Q: The target is an Fe-S metabolism associated domain-containing protein from Idiomarinaceae, and it has this sequence: MHSNTHNTIKDGSTPNLGAPSATEILNSLQHMPGWEQRYRYVLELAKTVTPDAVEHNQSHAVRGCEAPVWLRIETTAENTLRYYTDSSSRLIRGLLVILFAPVQNQSPEHMVAFSFEDWLRSCGLQQQLTPSRSNGLFHICQHAKTSAEALL
The binder is a 92-residue minibinder, and its starting sequence is: GRYNITVLLFAMRPNGSFVDEKEFEFDVDADGDITITVVYDPDTKTFTVTLTGLNDDDDDDDDDDNVITVTYEMKFDDPDDTPSVLVDVEEV

The predicted pose of the binder on its target:
Amino acid sequence: MHSNTHNTIKDGSTPNLGAPSATEILNSLQHMPGWEQRYRYVLELAKTVTPDAVEHNQSHAVRGCEAPVWLRIETTAENTLRYYTDSSSRLIRGLLVILFAPVQNQSPEHMVAFSFEDWLRSCGLQQQLTPSRSNGLFHICQHAKTSAEALL
Amino acid sequence: GRYNITVLLFAMRPNGSFVDEKEFEFDVDADGDITITVVYDPDTKTFTVTLTGLNDDDDDDDDDDNVITVTYEMKFDDPDDTPSVLVDVEEV
Repeated sequence: MHSNTHNTIKDGSTPNLGAPSATEILNSLQHMPGWEQRYRYVLELAKTVTPDAVEHNQSHAVRGCEAPVWLRIETTAENTLRYYTDSSSRLIRGLLVILFAPVQNQSPEHMVAFSFEDWLRSCGLQQQLTPSRSNGLFHICQHAKTSAEALL
Repeated sequence: GRYNITVLLFAMRPNGSFVDEKEFEFDVDADGDITITVVYDPDTKTFTVTLTGLNDDDDDDDDDDNVITVTYEMKFDDPDDTPSVLVDVEEV
């Protein structure tokens, strides 16, 4: 049976770490015509990452990234997932806020079915990333999908 | 106060896509204005980023000038590619 939740944008009832919802992110980026405005927005989103939201230890480290990246996944009482990300790169930090926004407070099934490639395309950011950057971001997303699969 | 400074350097195609990028991040302490200077030399394809106005990390050295300088040689694919810069400063 094919998933019925393919790239449905669901805004959870609880904002994650003060970050904007996926819907707010789409709306903001659609009103930014130039790369500089979009990149300033990404850097602003990086500021929403709470210091120490994820400990920089080996269990949270995402292997194979050019810049250090950490990911912690928390299961809520409602059996939804919350993702806490950080990176030593401020740009990657902000891009991770964007990438994970549509999956915050959603089921593990939603994460497994979600297309990050389609999401990034919908945001209009794919053209403004080097191939190396976009490949690194998708590696992180796949790591998160694998973790969610283990919770099914 | 303490500041996080991000400098993004790009090589950009005429159509707006990016060919190369470099990120520098600085965590610095300053009591007054910080000056961030970015110079591009097209002969060497090199950016030079200089930060001045920073507090000493020690009591009393040669008096004064905590200066940070970093360089990056940008990789361009085509003569029509252009350099671009974005600077962001956040007070911590």
Where does the binder sit, and how solid is the evidence?

A: Every structure and every outcome here is computed; none comes from an assay, so real binding remains unknown. In the model, the binder lays strands 1, 2 and 6 against the target. One part of the site is greasy and aromatic, built around the target's Trp35 and Tyr39. Around it lie basic residues, Arg40, Lys47, Arg90 and Arg133, with the acidic Glu44 close by. Polar loop residues such as Ser89, Gln128 and Thr130 complete it. Each mutant is compared with the template, the best design so far.

Q: Take a double mutant first: Phe18 to Ile and Glu25 to Thr. The binder's Phe18, in a loop, packs against target Trp35 and Tyr39. Glu25, on strand 2, packs on target Arg90 and hydrogen-bonds to its backbone. Characterise the effect on binding to the target.

A: Predicted binding is essentially unaltered, so the template stays as it is. Ile18 touches Tyr39 and Gln128 but leaves Trp35, while Thr25 has no steady contact. Binder Leu8 now reaches Tyr39, which may offset part of what is lost.

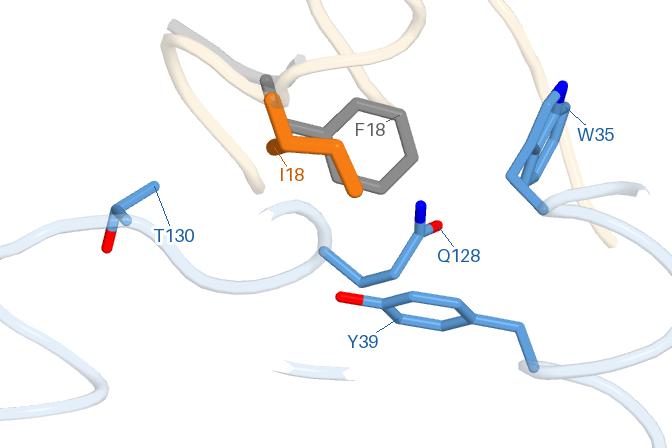
Phe18 to Ile on the binder, with the old side chain gray, the new one orange, and target Trp35, Tyr39, Gln128 and Thr130 blue. These views use one predicted model apiece and draw its polar contacts as dashes; the discussion ignores those that don't recur across predictions.

Q: Next, Phe10 to Asn with Met12 to Arg, both on strand 1. Phe10 packs on target Trp35 and Tyr39, and Met12 packs on Trp35. Up, down, or flat: binding after this pair?

A: Down, by prediction, and neither replacement is kept. Asn10 and Arg12 both still touch Trp35, but Asn10 loses Tyr39. A likely reason is that polar and charged side chains suit an aromatic surface less well than greasy ones, though the pair can't be split into separate effects.

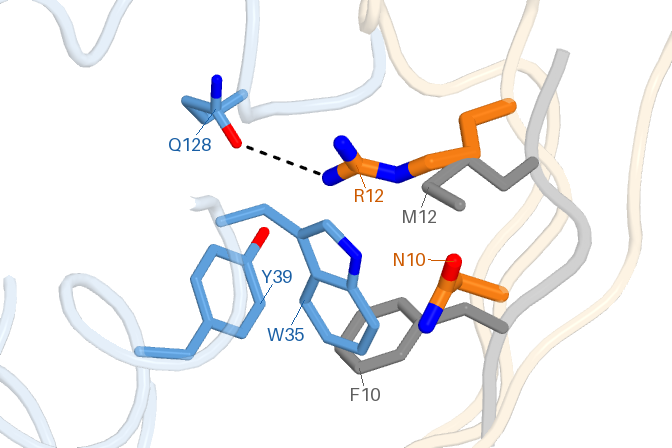
Phe10 to Asn and Met12 to Arg, shown with target Trp35, Tyr39 and Gln128.

Q: Now Phe10 to Trp with Val85 to Ser. Phe10 has the same two aromatic partners, and Val85, on strand 6, only grazes target Trp35. Classify the effect on binding to the target as increased, decreased, or unchanged.

A: Decreased, and by a large margin in the predictions; the template is retained. Trp10 keeps Tyr39 but loses Trp35, and Ser85 touches nothing steadily. Binder Ser84 and Leu86 also come away from Trp35. Perhaps the bulkier ring doesn't fit the space Phe10 fills, but the serine may contribute too.

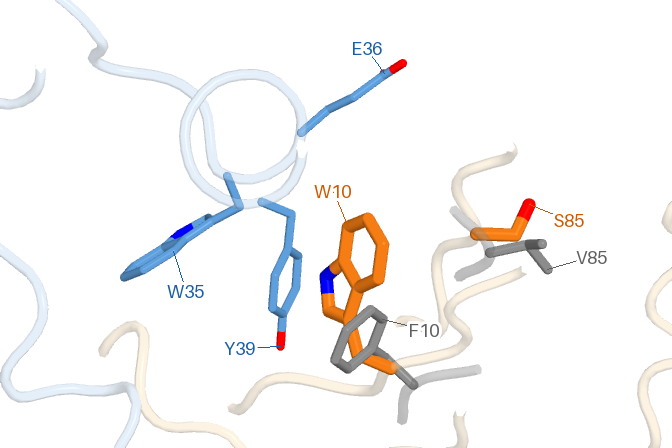
Phe10 to Trp and Val85 to Ser, shown with target Trp35, Glu36 and Tyr39.

Q: Consider Glu23 to Gln with Glu90 to Asp. Glu23, on strand 2, packs on target Ser89 and hydrogen-bonds to it and to the backbone of Arg90 and Leu91. Glu90, on strand 6, packs on target Lys47 and forms a salt bridge with Arg90. Characterise the effect on binding to the target.

A: Binding suffers in the prediction, and both replacements are dropped. Gln23 keeps its hydrogen bonds to Ser89 and the Arg90 backbone but loses the one to Leu91. Asp90 pairs with Lys47 instead of Arg90. Giving up a negative charge at position 23 beside a basic surface is a plausible cost, but the two changes aren't separated.

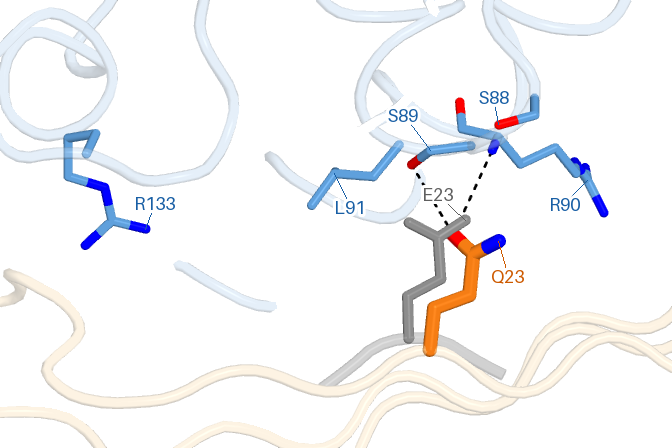
Glu23 to Gln on the binder, shown with target Ser88, Ser89, Arg90, Leu91 and Arg133.

Q: A single replacement: Glu21 to Leu. Glu21, on strand 2, packs on target Thr130 and makes a salt bridge with Arg133. Up, down, or flat: binding after it?

A: Down, according to the model, so Glu21 remains. Leu21 packs on target Leu91 and gives up both former partners. An uncharged side chain can't form a salt bridge with Arg133, which probably explains the drop.

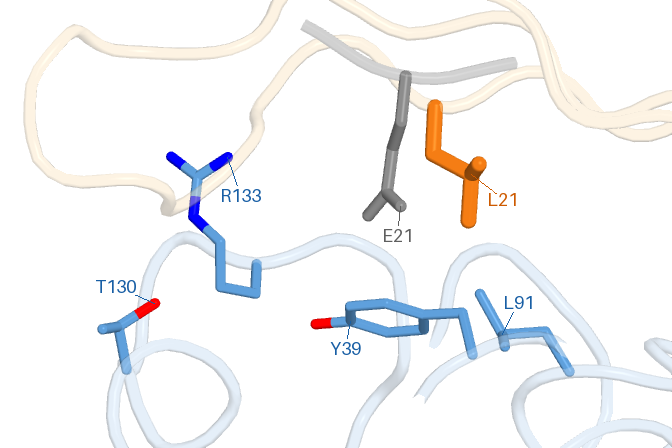
Glu21 to Leu, shown with target Tyr39, Leu91, Thr130 and Arg133.

Q: The same position again, now Glu21 to Asp, starting from the same contacts with Thr130 and Arg133. Classify the effect on binding to the target as increased, decreased, or unchanged.

A: Increased, by prediction, and Asp21 joins the template. It keeps the Arg133 salt bridge and packs on both Arg133 and Thr130. Binder Glu23 now pairs with Arg133 as well. The shorter acid keeps the needed charge and probably fits this spot more closely.

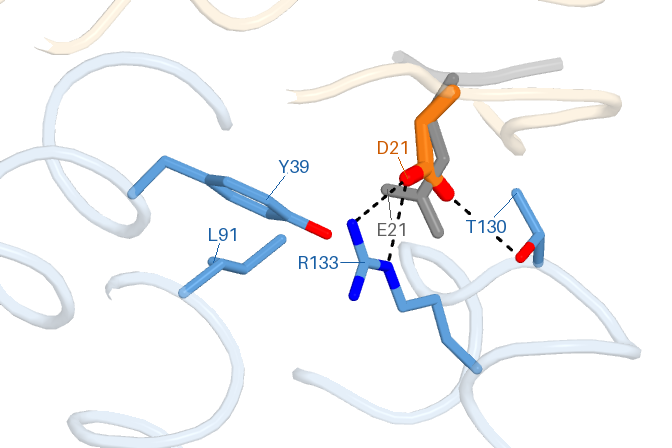
Glu21 to Asp, shown with target Tyr39, Leu91, Thr130 and Arg133.

Q: With Asp21 in place, try Glu25 to Asp and Glu90 to Asp. Glu25 packs on target Arg90 and hydrogen-bonds to its backbone. In this template, Glu90 packs on target Lys47 and forms its salt bridge there. Characterise the effect on binding to the target.

A: Predicted binding improves, and both aspartates are carried forward. Asp25 exchanges the backbone hydrogen bond for a salt bridge with Arg90, while Asp90 keeps its contacts with Lys47. The new charge pairing at position 25 may be what helps, but the pair was only tested together here.

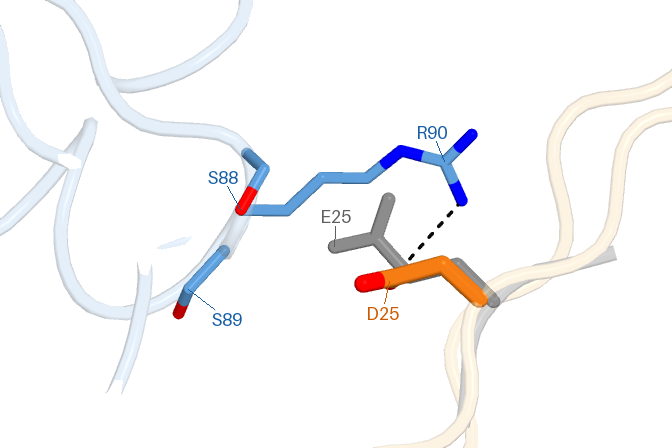
Glu25 to Asp on the binder, shown with target Ser88, Ser89 and Arg90.

Q: On the new template, Asn4 to Glu with Ser17 to Thr. Asn4, on strand 1, packs on target Arg90, and Ser17, in a loop, just brushes target Gln127. Up, down, or flat: binding after this pair?

A: Flat, as predicted, so Asn4 and Ser17 stay. Glu4 adds a salt bridge with Arg90, while Thr17 still only brushes Gln127. Binder Thr6 loses its packing on target Leu43, which may cancel the benefit of the added charge.

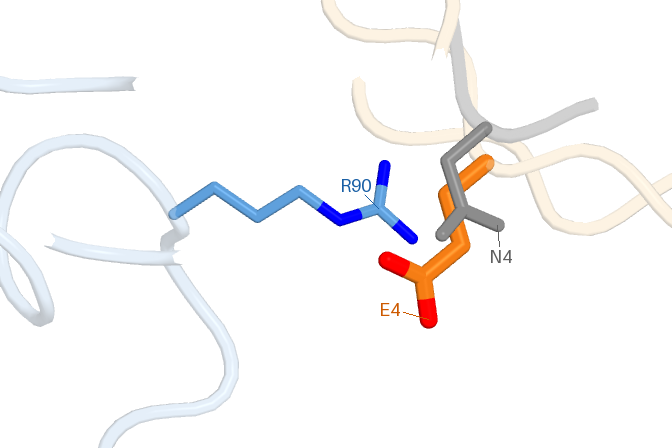
Asn4 to Glu on the binder, shown with target Arg90.

Q: Val19 to Pro, on strand 2. Val19 makes only marginal contact with target Thr130. Classify the effect on binding to the target as increased, decreased, or unchanged.

A: Decreased in the prediction, and Val19 is kept. Pro19 itself makes only a marginal contact, with Arg133, but its neighbours shift. Phe10 loses Tyr39, Phe18 loses Trp35, and Asp21 loses a hydrogen bond to Thr130, although Asn4 gains one to Arg90. Proline is rigid and has no backbone hydrogen to donate, so it may well disturb the strand.

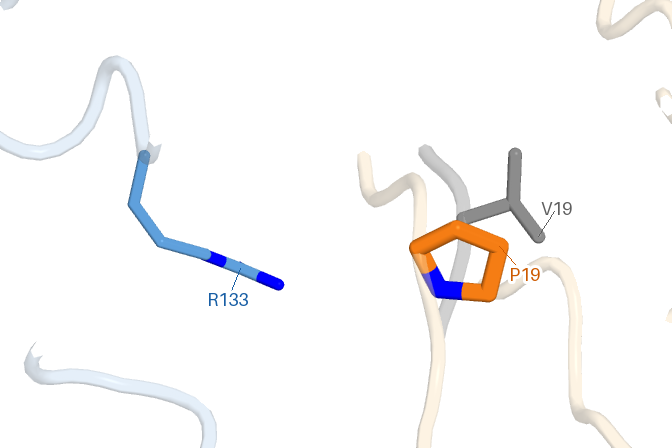
Val19 to Pro, shown with target Arg133.

Q: Met12 to Gln with Tyr72 to Glu. Met12 packs on target Trp35, whereas Tyr72, on strand 5, has no steady contact with the target. Characterise the effect on binding to the target.

A: Binding is predicted to be unaltered, and the template doesn't change. Gln12 makes only slight contact with Trp35, and Glu72 remains clear of the target. Met12's packing therefore seems to matter little, unless the distant replacement hides a small loss.

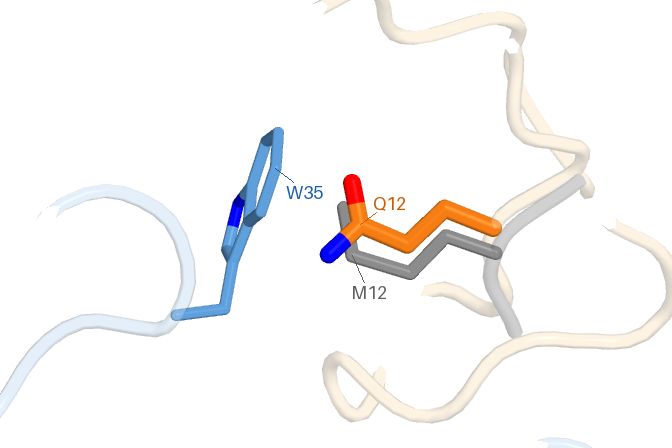
Met12 to Gln on the binder, shown with target Trp35.

Q: Phe10 to Tyr, on its own. Phe10 packs on target Trp35 and Tyr39. Up, down, or flat: binding after this replacement?

A: Down, in the model's estimate, and Phe10 stays. Tyr10 keeps Trp35 but loses Tyr39. Elsewhere, Ser84 leaves Trp35 and Asp21 loses its hydrogen bond to Thr130, while Phe18 and Glu23 each pick up a contact. The added hydroxyl probably sits poorly in a greasy contact.

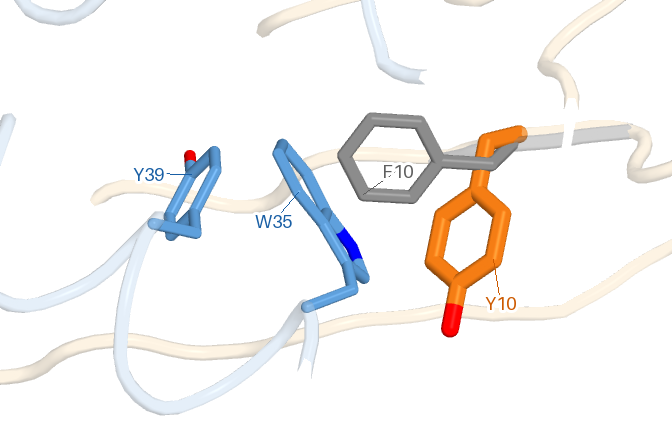
Phe10 to Tyr, shown with target Trp35 and Tyr39.

Q: Leu86 to Phe, on strand 6. Leu86 packs on four target residues: Trp35, Glu36, Tyr39 and Arg40. Classify the effect on binding to the target as increased, decreased, or unchanged.

A: Decreased, with a large predicted loss, so Leu86 remains. Phe86 gives up Tyr39 and gains Leu43. Ser84 loses Trp35, and Val87 loses its backbone hydrogen bond to Arg40. The larger, flat ring seems a poor substitute for leucine in this spot.

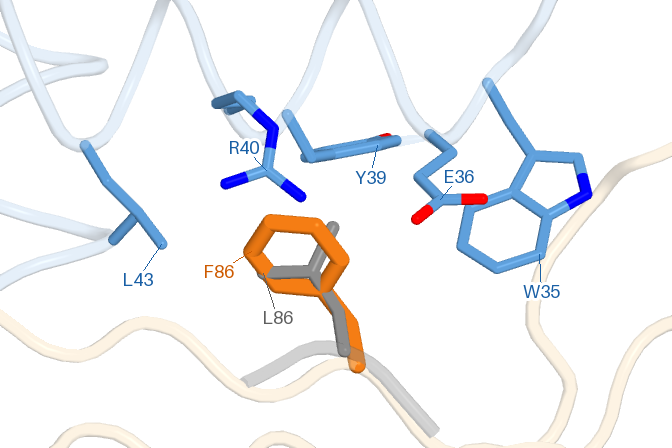
Leu86 to Phe, shown with target Trp35, Glu36, Tyr39, Arg40 and Leu43.

Q: Phe18 to Leu, alone. In the current template, Phe18 packs on target Trp35, Tyr39 and Gln128. Characterise the effect on binding to the target.

A: The prediction shows binding unaltered, and Phe18 is retained. Leu18 keeps Gln128 and gains a backbone-to-backbone hydrogen bond with Gln127, but leaves both aromatic residues. That bond may compensate for the lost packing.

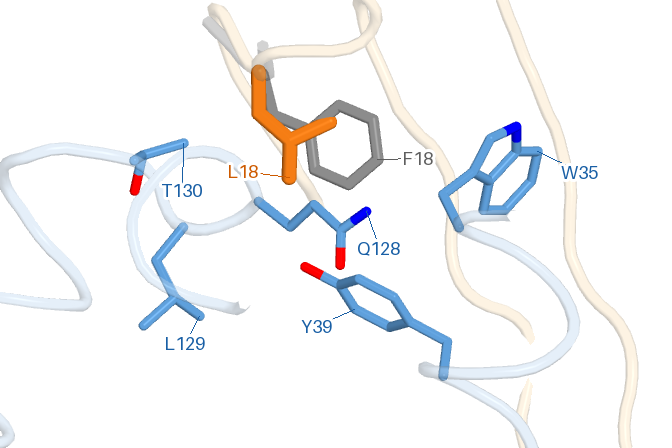
Phe18 to Leu, shown with target Trp35, Tyr39, Gln128, Leu129 and Thr130.

Q: Ile5 to Tyr, on strand 1. Ile5 hydrogen-bonds to target Arg90 through its own backbone. Up, down, or flat: binding after it?

A: Down, by prediction, and Ile5 stays. Tyr5 has no steady contact with the target. Phe10 also loses Tyr39, Phe18 loses Gln128, and Asp21 loses its hydrogen bond to Thr130. The bulkier, more polar side chain may shift the strand enough to break the backbone contact.

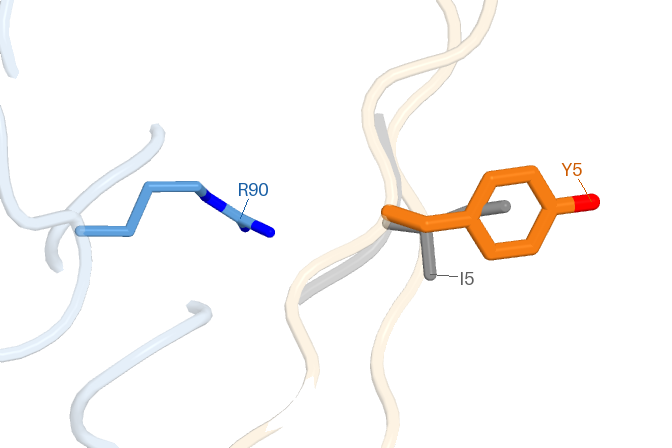
Ile5 to Tyr, shown with target Arg90.

Q: Asp20 to Phe with Asp56 to Pro. Asp20, on strand 2, lies at the edge of target Thr130, and Asp56, in a loop, is away from the target. Classify the effect on binding to the target as increased, decreased, or unchanged.

A: Decreased, the predictions suggest, and both aspartates are kept. Phe20 packs on target Leu91, and Pro56 touches nothing. Leu8 and Val19 gain contacts, but Phe18 stops packing on Tyr39 and Gln128, keeping only a backbone hydrogen bond to the latter, and Asp21 loses its hydrogen bond to Thr130. A large greasy ring in place of a small acid may displace these neighbours, though the proline can't be ruled out.

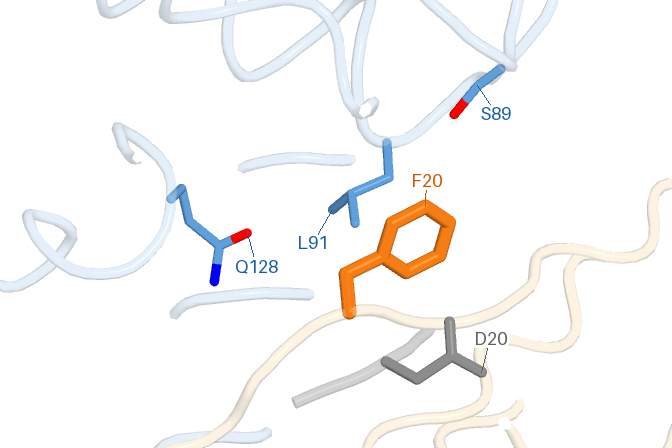
Asp20 to Phe on the binder, with the old binder laid onto the new pose and target Ser89, Leu91 and Gln128 shown.

Q: Leu8 to Ile with Leu86 to Trp. Leu8, on strand 1, packs on target Leu91, and Leu86 packs on Trp35, Glu36, Tyr39 and Arg40. Characterise the effect on binding to the target.

A: Binding suffers badly in the prediction, and neither replacement is kept. Ile8 holds Leu91 and adds Tyr39, but Trp86 loses both Trp35 and Tyr39. Asp21 and Glu23 also lose contacts with Arg133 or Thr130. Trp86 is probably too large for the position, although Ile8 isn't tested alone.

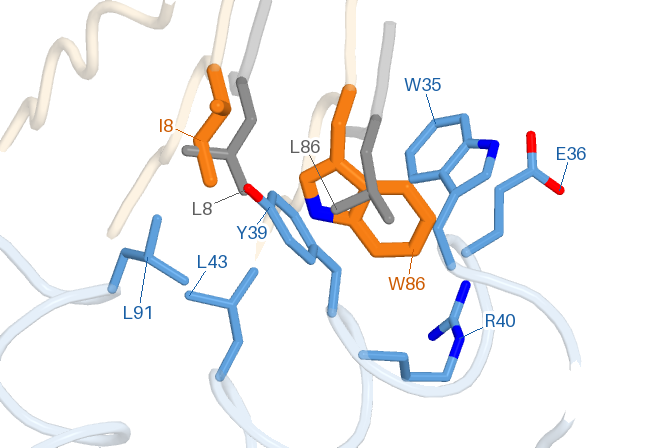
Leu86 to Trp and Leu8 to Ile, shown with target Trp35, Glu36, Tyr39, Arg40, Leu43 and Leu91.

Q: Which design comes out best, and how does it differ from the start?

A: It is the template carrying Glu21 to Asp, Glu25 to Asp and Glu90 to Asp, with predicted binding far better than the start's. Its sequence is: GRYNITVLLFAMRPNGSFVDDKEFDFDVDADGDITITVVYDPDTKTFTVTLTGLNDDDDDDDDDDNVITVTYEMKFDDPDDTPSVLVDVDEV

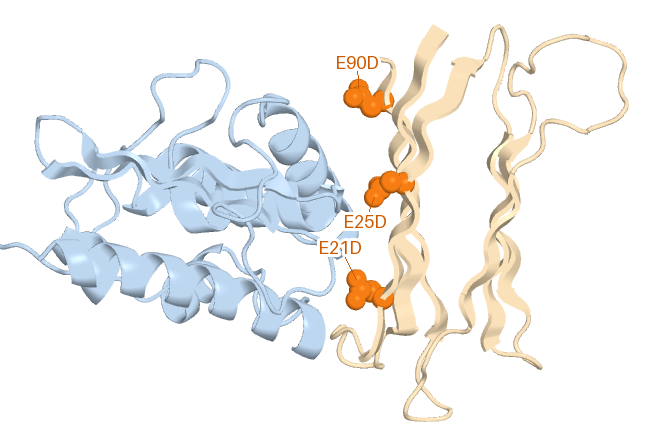
The whole final complex, target pale blue and binder pale orange, with the side chains that differ from the start as orange spheres.

Q: So what does this target want from a binder?

A: The predictions favor two kinds of contact. Against target Trp35 and Tyr39, they favor Phe10 and Leu86: every replacement tried at either position does worse, whether polar or a larger aromatic, though some were tested in pairs. Position 18 tolerates Phe, Leu and probably Ile, and position 12 seems to accept Gln, while Arg12 was tested only alongside Asn10, so its own effect is unknown.

Against the basic residues, they favor acids. Asp21 suits Arg133 better than Glu, and Leu there is worse. Asp25 opposite Arg90 and Asp90 opposite Lys47 help as a pair, but their shares are unknown. Glu23 is best left acidic, with some doubt, since Gln23 came with another change. More charge isn't always better: Glu4 gains a salt bridge without a predicted benefit.

What to avoid is proline at position 19, tyrosine at position 5, and oversized rings at position 86. Several of these losses come with disturbed neighbours, so a residue with few contacts of its own can still matter.